Substitutions in an antibody Fv directed at a bacterial biotin carboxyl carrier protein

Target, the biotin carboxyl carrier subunit of acetyl-CoA carboxylase: MSKIVAVMAGNVYQILVKPGDQVEAGQNVVVLESMKMEIAITVGSGGTVKEVIVSEGDFVNEGDLLIELE

Starting Fv: VH: EVQLVESGGGVVQPGGSLRLSCAASGFTFDNLGSHWVRQAPGKGLEWVSVIRGVGGKTYYADSVKGRFSISRDDSKNSLYLQMNSLRTEDTALYYCAKAGTFPTSIPGVAIVGMAVWGQGTTVTVSS VL: QSVLTQPPSASGTPGQRVTISCSGSSSNIGRYRVNWYQQLPGTAPKLLIYSNNYRPSGVPDRFSGSKSGTSASLAISGLQSEDEADYYCAARENSTHLVFGGGTKLTVL

The two are predicted to dock like this:
Amino acid sequence: MSKIVAVMAGNVYQILVKPGDQVEAGQNVVVLESMKMEIAITVGSGGTVKEVIVSEGDFVNEGDLLIELE
Amino acid sequence: EVQLVESGGGVVQPGGSLRLSCAASGFTFDNLGSHWVRQAPGKGLEWVSVIRGVGGKTYYADSVKGRFSISRDDSKNSLYLQMNSLRTEDTALYYCAKAGTFPTSIPGVAIVGMAVWGQGTTVTVSS
Amino acid sequence: QSVLTQPPSASGTPGQRVTISCSGSSSNIGRYRVNWYQQLPGTAPKLLIYSNNYRPSGVPDRFSGSKSGTSASLAISGLQSEDEADYYCAARENSTHLVFGGGTKLTVL
Repeated sequence: MSKIVAVMAGNVYQILVKPGDQVEAGQNVVVLESMKMEIAITVGSGGTVKEVIVSEGDFVNEGDLLIELE
Repeated sequence: EVQLVESGGGVVQPGGSLRLSCAASGFTFDNLGSHWVRQAPGKGLEWVSVIRGVGGKTYYADSVKGRFSISRDDSKNSLYLQMNSLRTEDTALYYCAKAGTFPTSIPGVAIVGMAVWGQGTTVTVSS
Repeated sequence: QSVLTQPPSASGTPGQRVTISCSGSSSNIGRYRVNWYQQLPGTAPKLLIYSNNYRPSGVPDRFSGSKSGTSASLAISGLQSEDEADYYCAARENSTHLVFGGGTKLTVL
């Protein structure tokens, strides 16, 4: 089970996947708004989305869990 | 090769309707913003609409809100713009544009920007 | 009338440096990053500068962008005849909307 975490603090601007989706390495899964930039968070290796932990508008810190893969 | 191709433009009278299509090849539409942008003859670019995020949230410029409807069909790898109650000021070249990501020096982090544009399809609203 | 204000035209001779301004407000440029688009005659727009000052692969380093307060600027150094085009700034207006500048027609003399 892989975990996708925030690489920096920011607000969740977009969620790009839902539970059950198949994702491939390099695929964008969340967009954060950080330092007035739209920052896409990518998955390192593929898998199936188990759970999306965050909602649009949430504030996250660096290291916070965003998405769990099966 | 990455490409967007718009179609469905034409000539209609005020009050009419048209449905524009945008087919992607070389990539698939994802939930990172897909946009329509228009350009009236001799004028600049005007953002029209976006569909983005899981669940396909939609947003519209005030000038078209309530009249235009953006949608995406993943089985056809296509983006659509349903234009109703058309007005002469809607006359323009309509572009499909897809947001993409651009690298940073930080691994696993990319900046979002509008990466791919089609060549446009012309809509003329006149009596 | 566009939300972002650009001069309608600019000109220069080959080799010169030309700048194109883009004025906005605290709700757009003052808050969000600026992109620039180049539109060659008869073609679709192309992303030229993203996030104020970054260049996509394939864009020469003689194109540069900057931002200060509620204004942005595109600079083109070593001007070439193929730079003759329309240039547009763009930014978010809020969490949902984008806005473009009115465009600047650059003529290379």

The site includes the target's strand residues Y13–I15, V31, E33 and M37–T42, with loop residues such as V7, L16, K36 and E56. Heavy CDR-H1 and CDR-H2 lie against target Y13–K18, CDR-H3 runs along target E38–A40, and the light chain faces target Y13 and E33–E38. Binder residues are labelled heavy or light and numbered sequentially along each chain. All structures and binding effects are computed, not measured, and may be mistaken.

Mutant 1. Light Y32H replaces a CDR-L1 tyrosine that grazes target E33. With this substitution, the predicted hold on the target stays about the same. Histidine is equally peripheral, suggesting that the tyrosine ring contributes little, and light R33 loses its hydrogen bond to the target M35 backbone without evident cost. The starting sequence remains the working design.

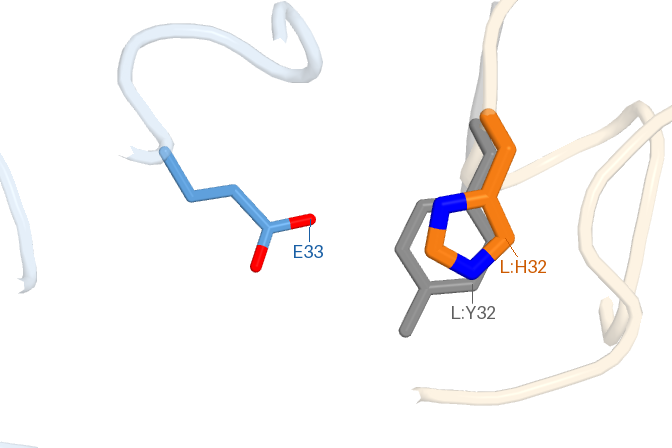
Light Y32H beside target E33, with the old side chain gray, the new one orange and target residues blue. Only one of the repeated predictions is pictured each time, with dashes for its possible hydrogen bonds; the text counts only contacts that most of the models share.

Mutant 2. Light R33T replaces an arginine that hydrogen-bonds to the target M35 backbone and rests against target M37. The substitution strengthens predicted binding and enters the working design. Threonine keeps only the M37 contact, and light R92 stops packing against target E38. A short, neutral side chain may suit the methionine and neighboring target K36 better than a long, positive one.

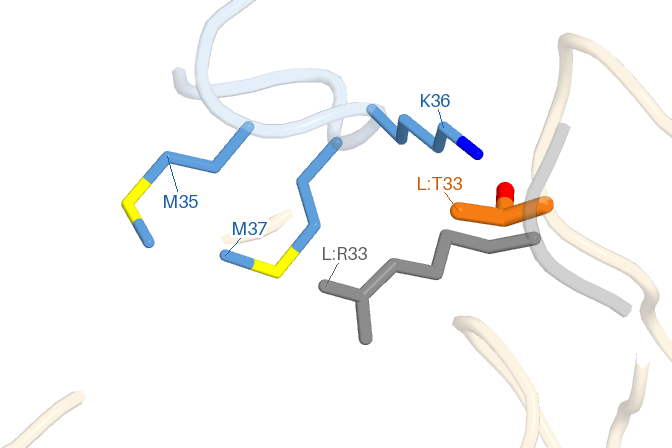
Light R33T with target M35, K36 and M37.

Mutant 3. Light S51W alters a CDR-L2 serine at the edge of target M37. The predicted verdict is an impaired binder, and the mutant is dropped. Tryptophan and heavy I111 both pack against M37, and light T33 gains a backbone bond to target K36, but heavy G108 loses its hydrogen bonding to target T42. The bulky ring may shift the Fv enough to loosen CDR-H3.

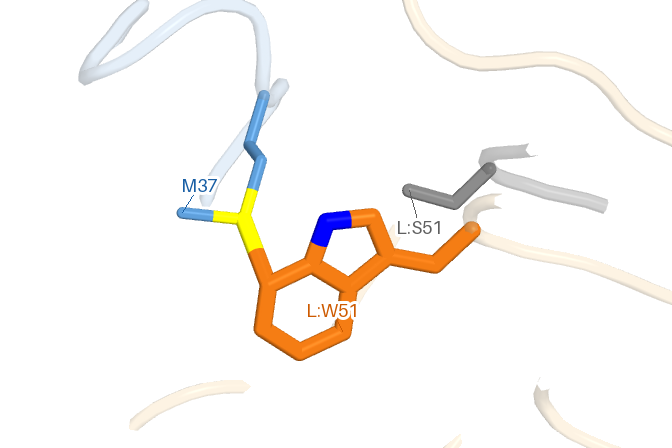
Light S51W with target M37.

Mutant 4. Light R31E + light R92H changes an arginine that brushes target K36 and another that lies against target Y13 and forms salt bridges with target E33 and E38. With both present, the modelled grip loosens, so neither is kept. Light E31 remains marginal, light H92 offers only a hydrogen bond to E38, and heavy V54 loses its packing against target I15. The missing salt bridges are the likeliest cause, although the substitutions are not separated.

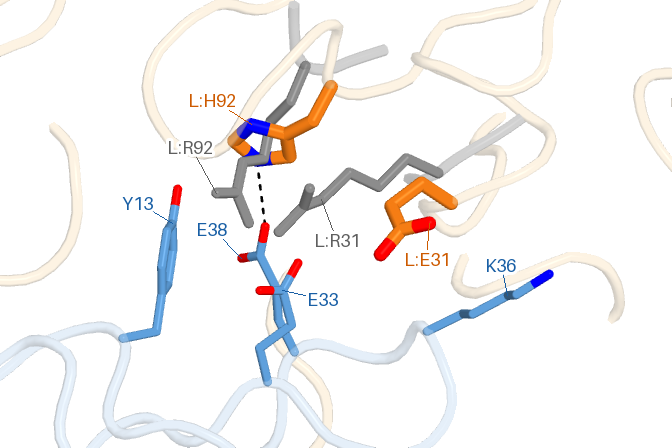
Light R31E + light R92H with target Y13, E33, K36 and E38.

Mutant 5. Heavy R52W replaces a CDR-H2 arginine lying across target Y13 and Q14. It leaves predicted binding essentially unchanged and is not adopted. Tryptophan covers Q14 but not Y13, and heavy V54 loses its packing against target I15. A broad ring can apparently substitute for arginine here.

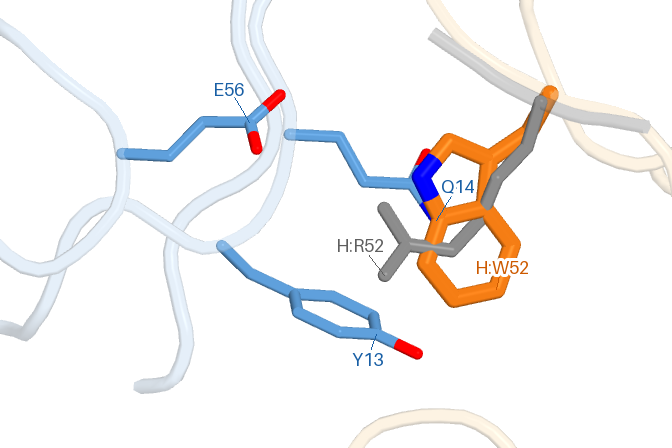
Heavy R52W with target Y13, Q14 and E56.

Mutant 6. Heavy G53S + light Y32S changes a glycine skirting target Q14, I15 and L16, and the tyrosine near target E33. The pair is computed to be an improvement and joins the working design. Heavy S53 hydrogen-bonds to target Q14 and E56, while light S32 only grazes target K36. A small hydroxyl bridging these polar side chains plausibly helps, but the light substitution may share the credit.

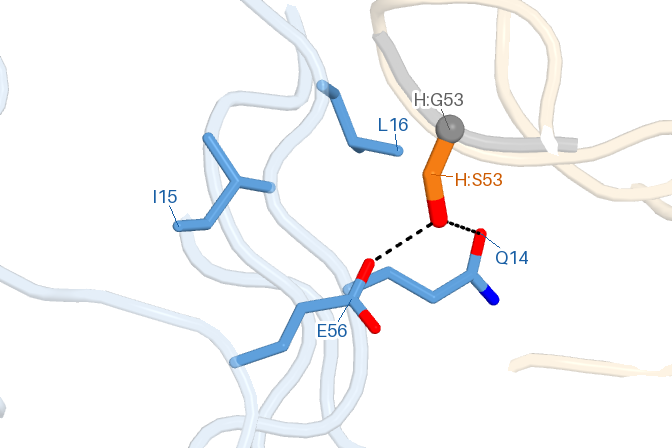
Heavy G53S with target Q14, I15, L16 and E56.

Mutant 7. Heavy V109Y + light S51D replaces a valine nestled among target V7, M8 and I39, and the serine bordering target M37. The predicted hold loosens greatly, and the mutant is discarded. No reliable pose emerges, so new contacts cannot be described. Tyrosine may overfill the hydrophobic patch, or aspartate may be poorly accommodated beside methionine.

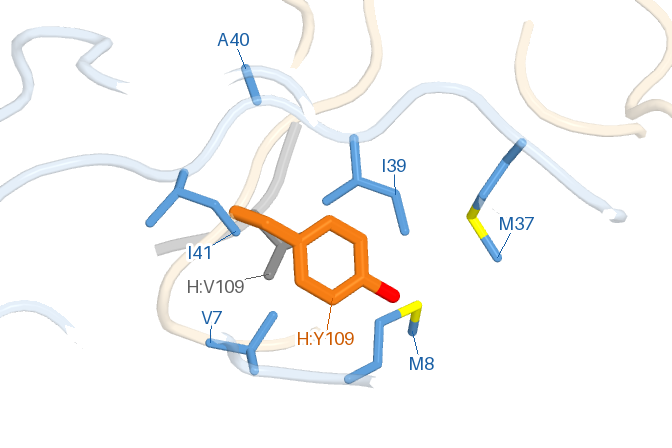
Heavy V109Y with target V7, M8, I39 and nearby residues.

Mutant 8. Light R31G removes an arginine in glancing contact with target E33 and K36. This strengthens modelled binding and is carried forward. Glycine makes no new interaction, and packing lapses between heavy R52 and target Y13 and between heavy V109 and target I39. The contacts do not explain the gain; a more flexible loop or less positive charge near K36 might.

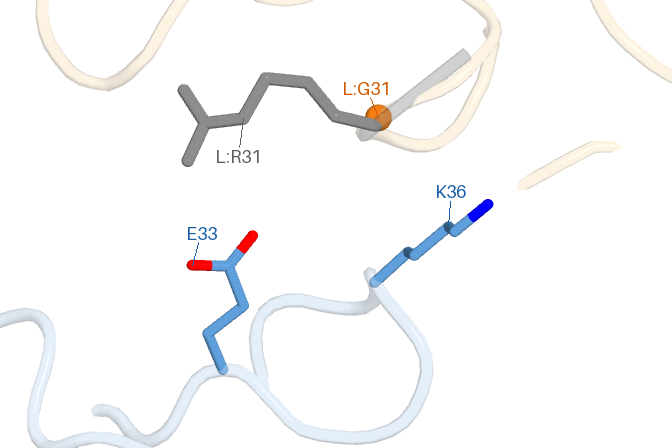
Light R31G with target E33 and K36.

Mutant 9. Heavy A110K alters an alanine whose backbone pairs with that of target A40. The prediction is a severely impaired binder, and alanine stays. The backbone bond survives, but heavy R52 loses a salt bridge to target E56, and heavy S53 its bonds to target Q14 and E56. Added contacts from heavy N31 and V109 do not compensate. Accommodating the long, charged lysine may tilt the Fv and disturb CDR-H2.

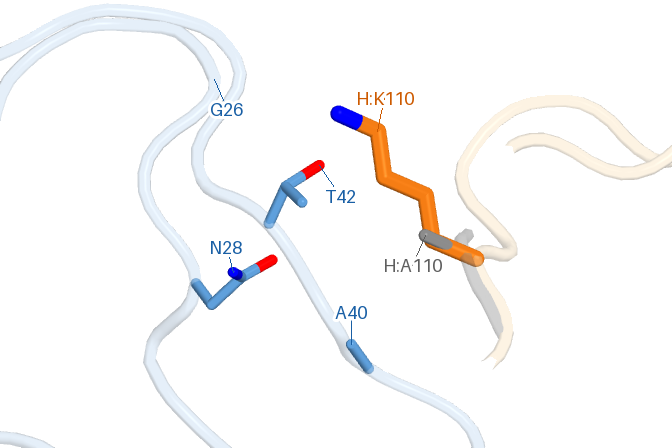
Heavy A110K with target N28, A40 and T42.

Mutant 10. Heavy I111V + heavy V112A shortens an isoleucine bordering target E38 and I39, and a valine that packs against target V31 and E38 and pairs with the E38 backbone. With these substitutions the expected grip is far weaker, and both are rejected. The complex cannot be modelled with confidence. Reduced hydrophobic bulk, especially against V31, is a plausible cause, though neither change is tested alone.

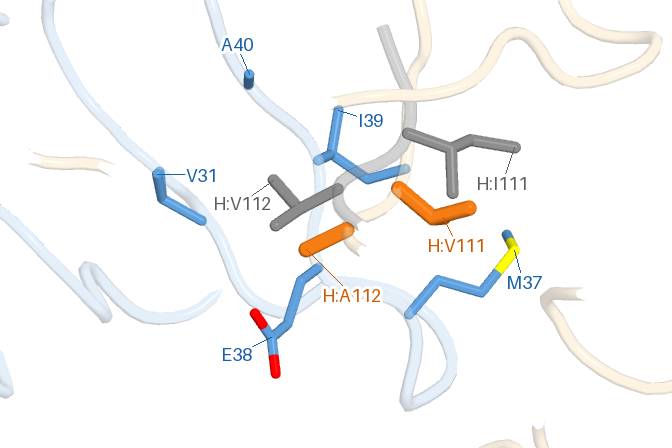
Heavy I111V + heavy V112A laid onto the earlier design's pose, with target V31 and M37–A40.

Mutant 11. Heavy G100E + light N94G changes CDR-H3 and CDR-L3 residues that make no consistent contact with the target. The pair strengthens predicted binding and enters the working design. Neither new residue engages the target, but heavy N31 gains a backbone hydrogen bond to target Q14, and heavy R52 again lies against target Y13. The effect is presumably indirect, perhaps through loop shape, and cannot be assigned to either substitution.

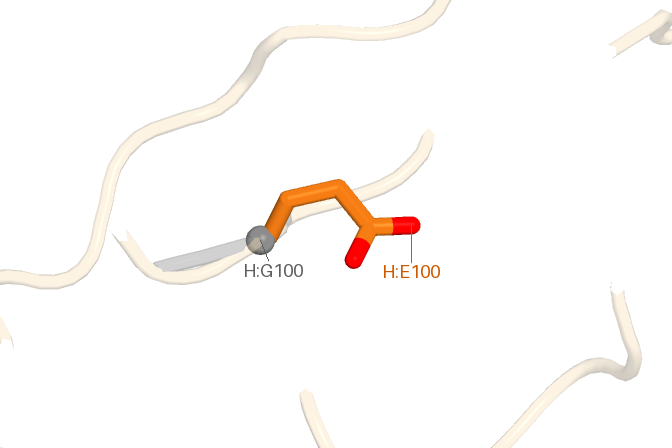
Heavy G100E, with no target residue close enough to be drawn.

Mutant 12. Light G31R + light S32Y restores the starting residues where glycine and serine now skim target K36, the glycine also nearing target E33. The computed verdict is a much poorer binder, and the working design stands. The larger side chains remain peripheral, while hydrogen bonds from heavy S53 to target Q14 and from light S95 to target Y13 disappear. Bulk here seems to unsettle other contacts while earning little itself.

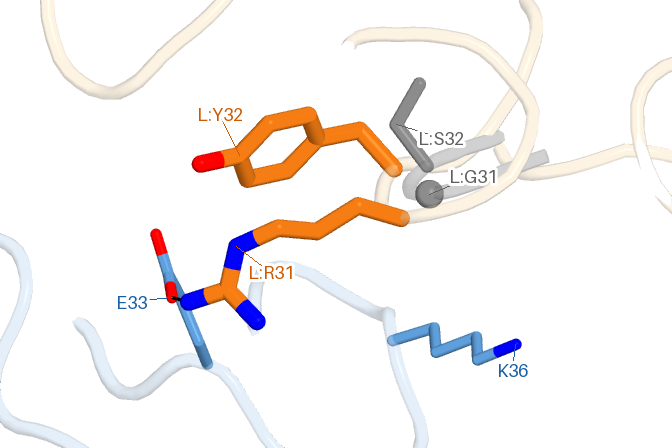
Light G31R + light S32Y with target E33 and K36.

Mutant 13. Heavy N31T replaces an asparagine that rests against target L16, hydrogen-bonds to its backbone and bonds through its own backbone to target Q14. With threonine present, the predicted hold is about the same, so asparagine is retained. Threonine loses the Q14 bond but preserves the L16 interactions, suggesting that either small polar side chain serves.

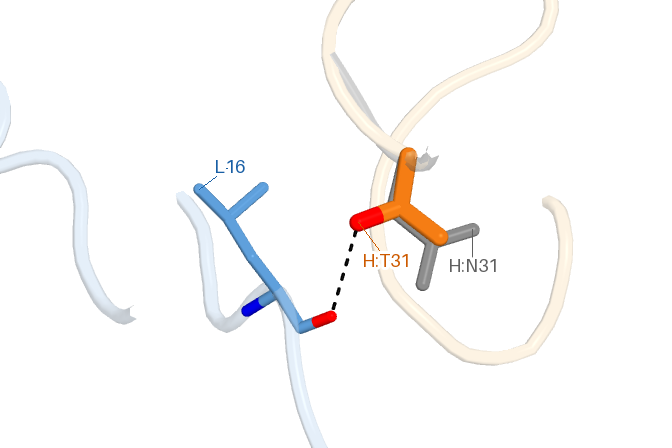
Heavy N31T with target L16.

Mutant 14. Light G31S + light S32R changes the small residues on the fringe of target E33 and K36. The pair weakens predicted binding and is set aside. Light S31 stays marginal, while light R32 packs against E33 and forms a salt bridge with it. However, backbone hydrogen bonds from heavy N31 to target Q14 and from light S95 to target Y13 are lost. These losses, or the loss of glycine's flexibility, may outweigh the new ion pair and other added contacts.

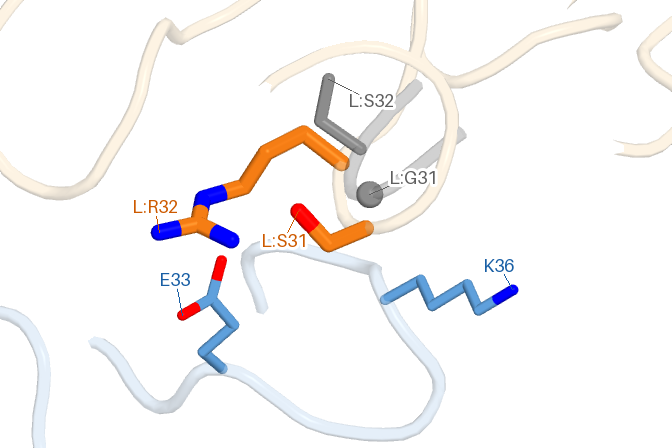
Light G31S + light S32R with target E33 and K36.

Mutant 15. Light S51F replaces the serine beside target M37. The modelled result is a greatly impaired binder, and serine is kept. Phenylalanine packs against M37, but heavy N31 lets go of target L16 and heavy S53 loses its bond to target Q14. As with tryptophan, an aromatic ring here appears to gain local packing at the expense of heavy-chain contacts.

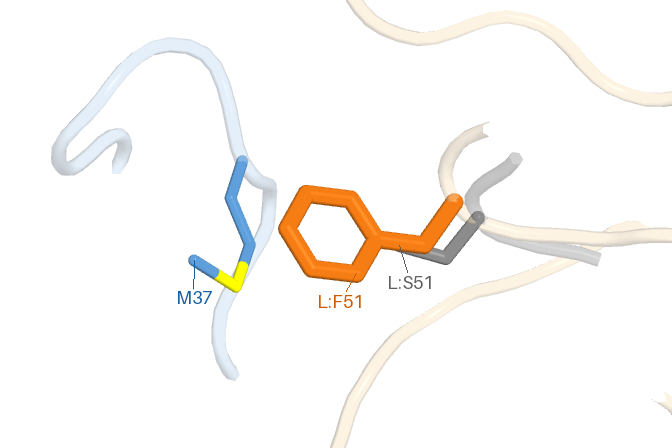
Light S51F with target M37.

The best design is mutant 11, which is predicted to bind far better than the starting Fv. It carries heavy G53S + G100E and light R31G + Y32S + R33T + N94G.

Final Fv: VH: EVQLVESGGGVVQPGGSLRLSCAASGFTFDNLGSHWVRQAPGKGLEWVSVIRSVGGKTYYADSVKGRFSISRDDSKNSLYLQMNSLRTEDTALYYCAKAETFPTSIPGVAIVGMAVWGQGTTVTVSS VL: QSVLTQPPSASGTPGQRVTISCSGSSSNIGGSTVNWYQQLPGTAPKLLIYSNNYRPSGVPDRFSGSKSGTSASLAISGLQSEDEADYYCAAREGSTHLVFGGGTKLTVL

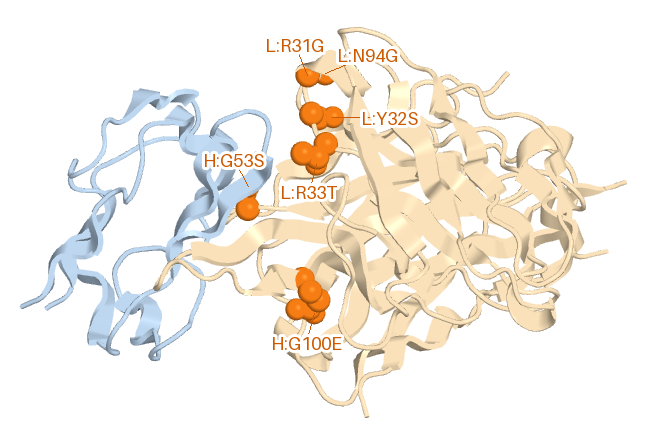
The final complex, with the target pale blue, the binder pale orange and side chains that differ from the start as orange spheres.

The predictions favor a CDR-H3 whose backbone pairs with target E38, A40 and T42, with small residues at heavy 108 and 110 and valines at heavy 109 and 112 against target V7 and V31. Along target Y13–K18, they favor asparagine or threonine at heavy 31, a broad side chain at heavy 52 and serine at heavy 53, with heavy L32 and V54 supplying hydrophobic packing. The target's acidic residues are met by heavy K57 at E56 and light R92 at E33 and E38. Near target K36 and M37, small neutral residues fare best at light 31–33 and 51.

The models argue against aromatic rings at light 51 and lysine at heavy 110. Less certainly, because the changes come in pairs, they disfavor enlarging heavy V109, trimming heavy I111 and V112, or replacing light R92. An added local contact is not expected to help when it costs hydrogen bonds elsewhere in the interface.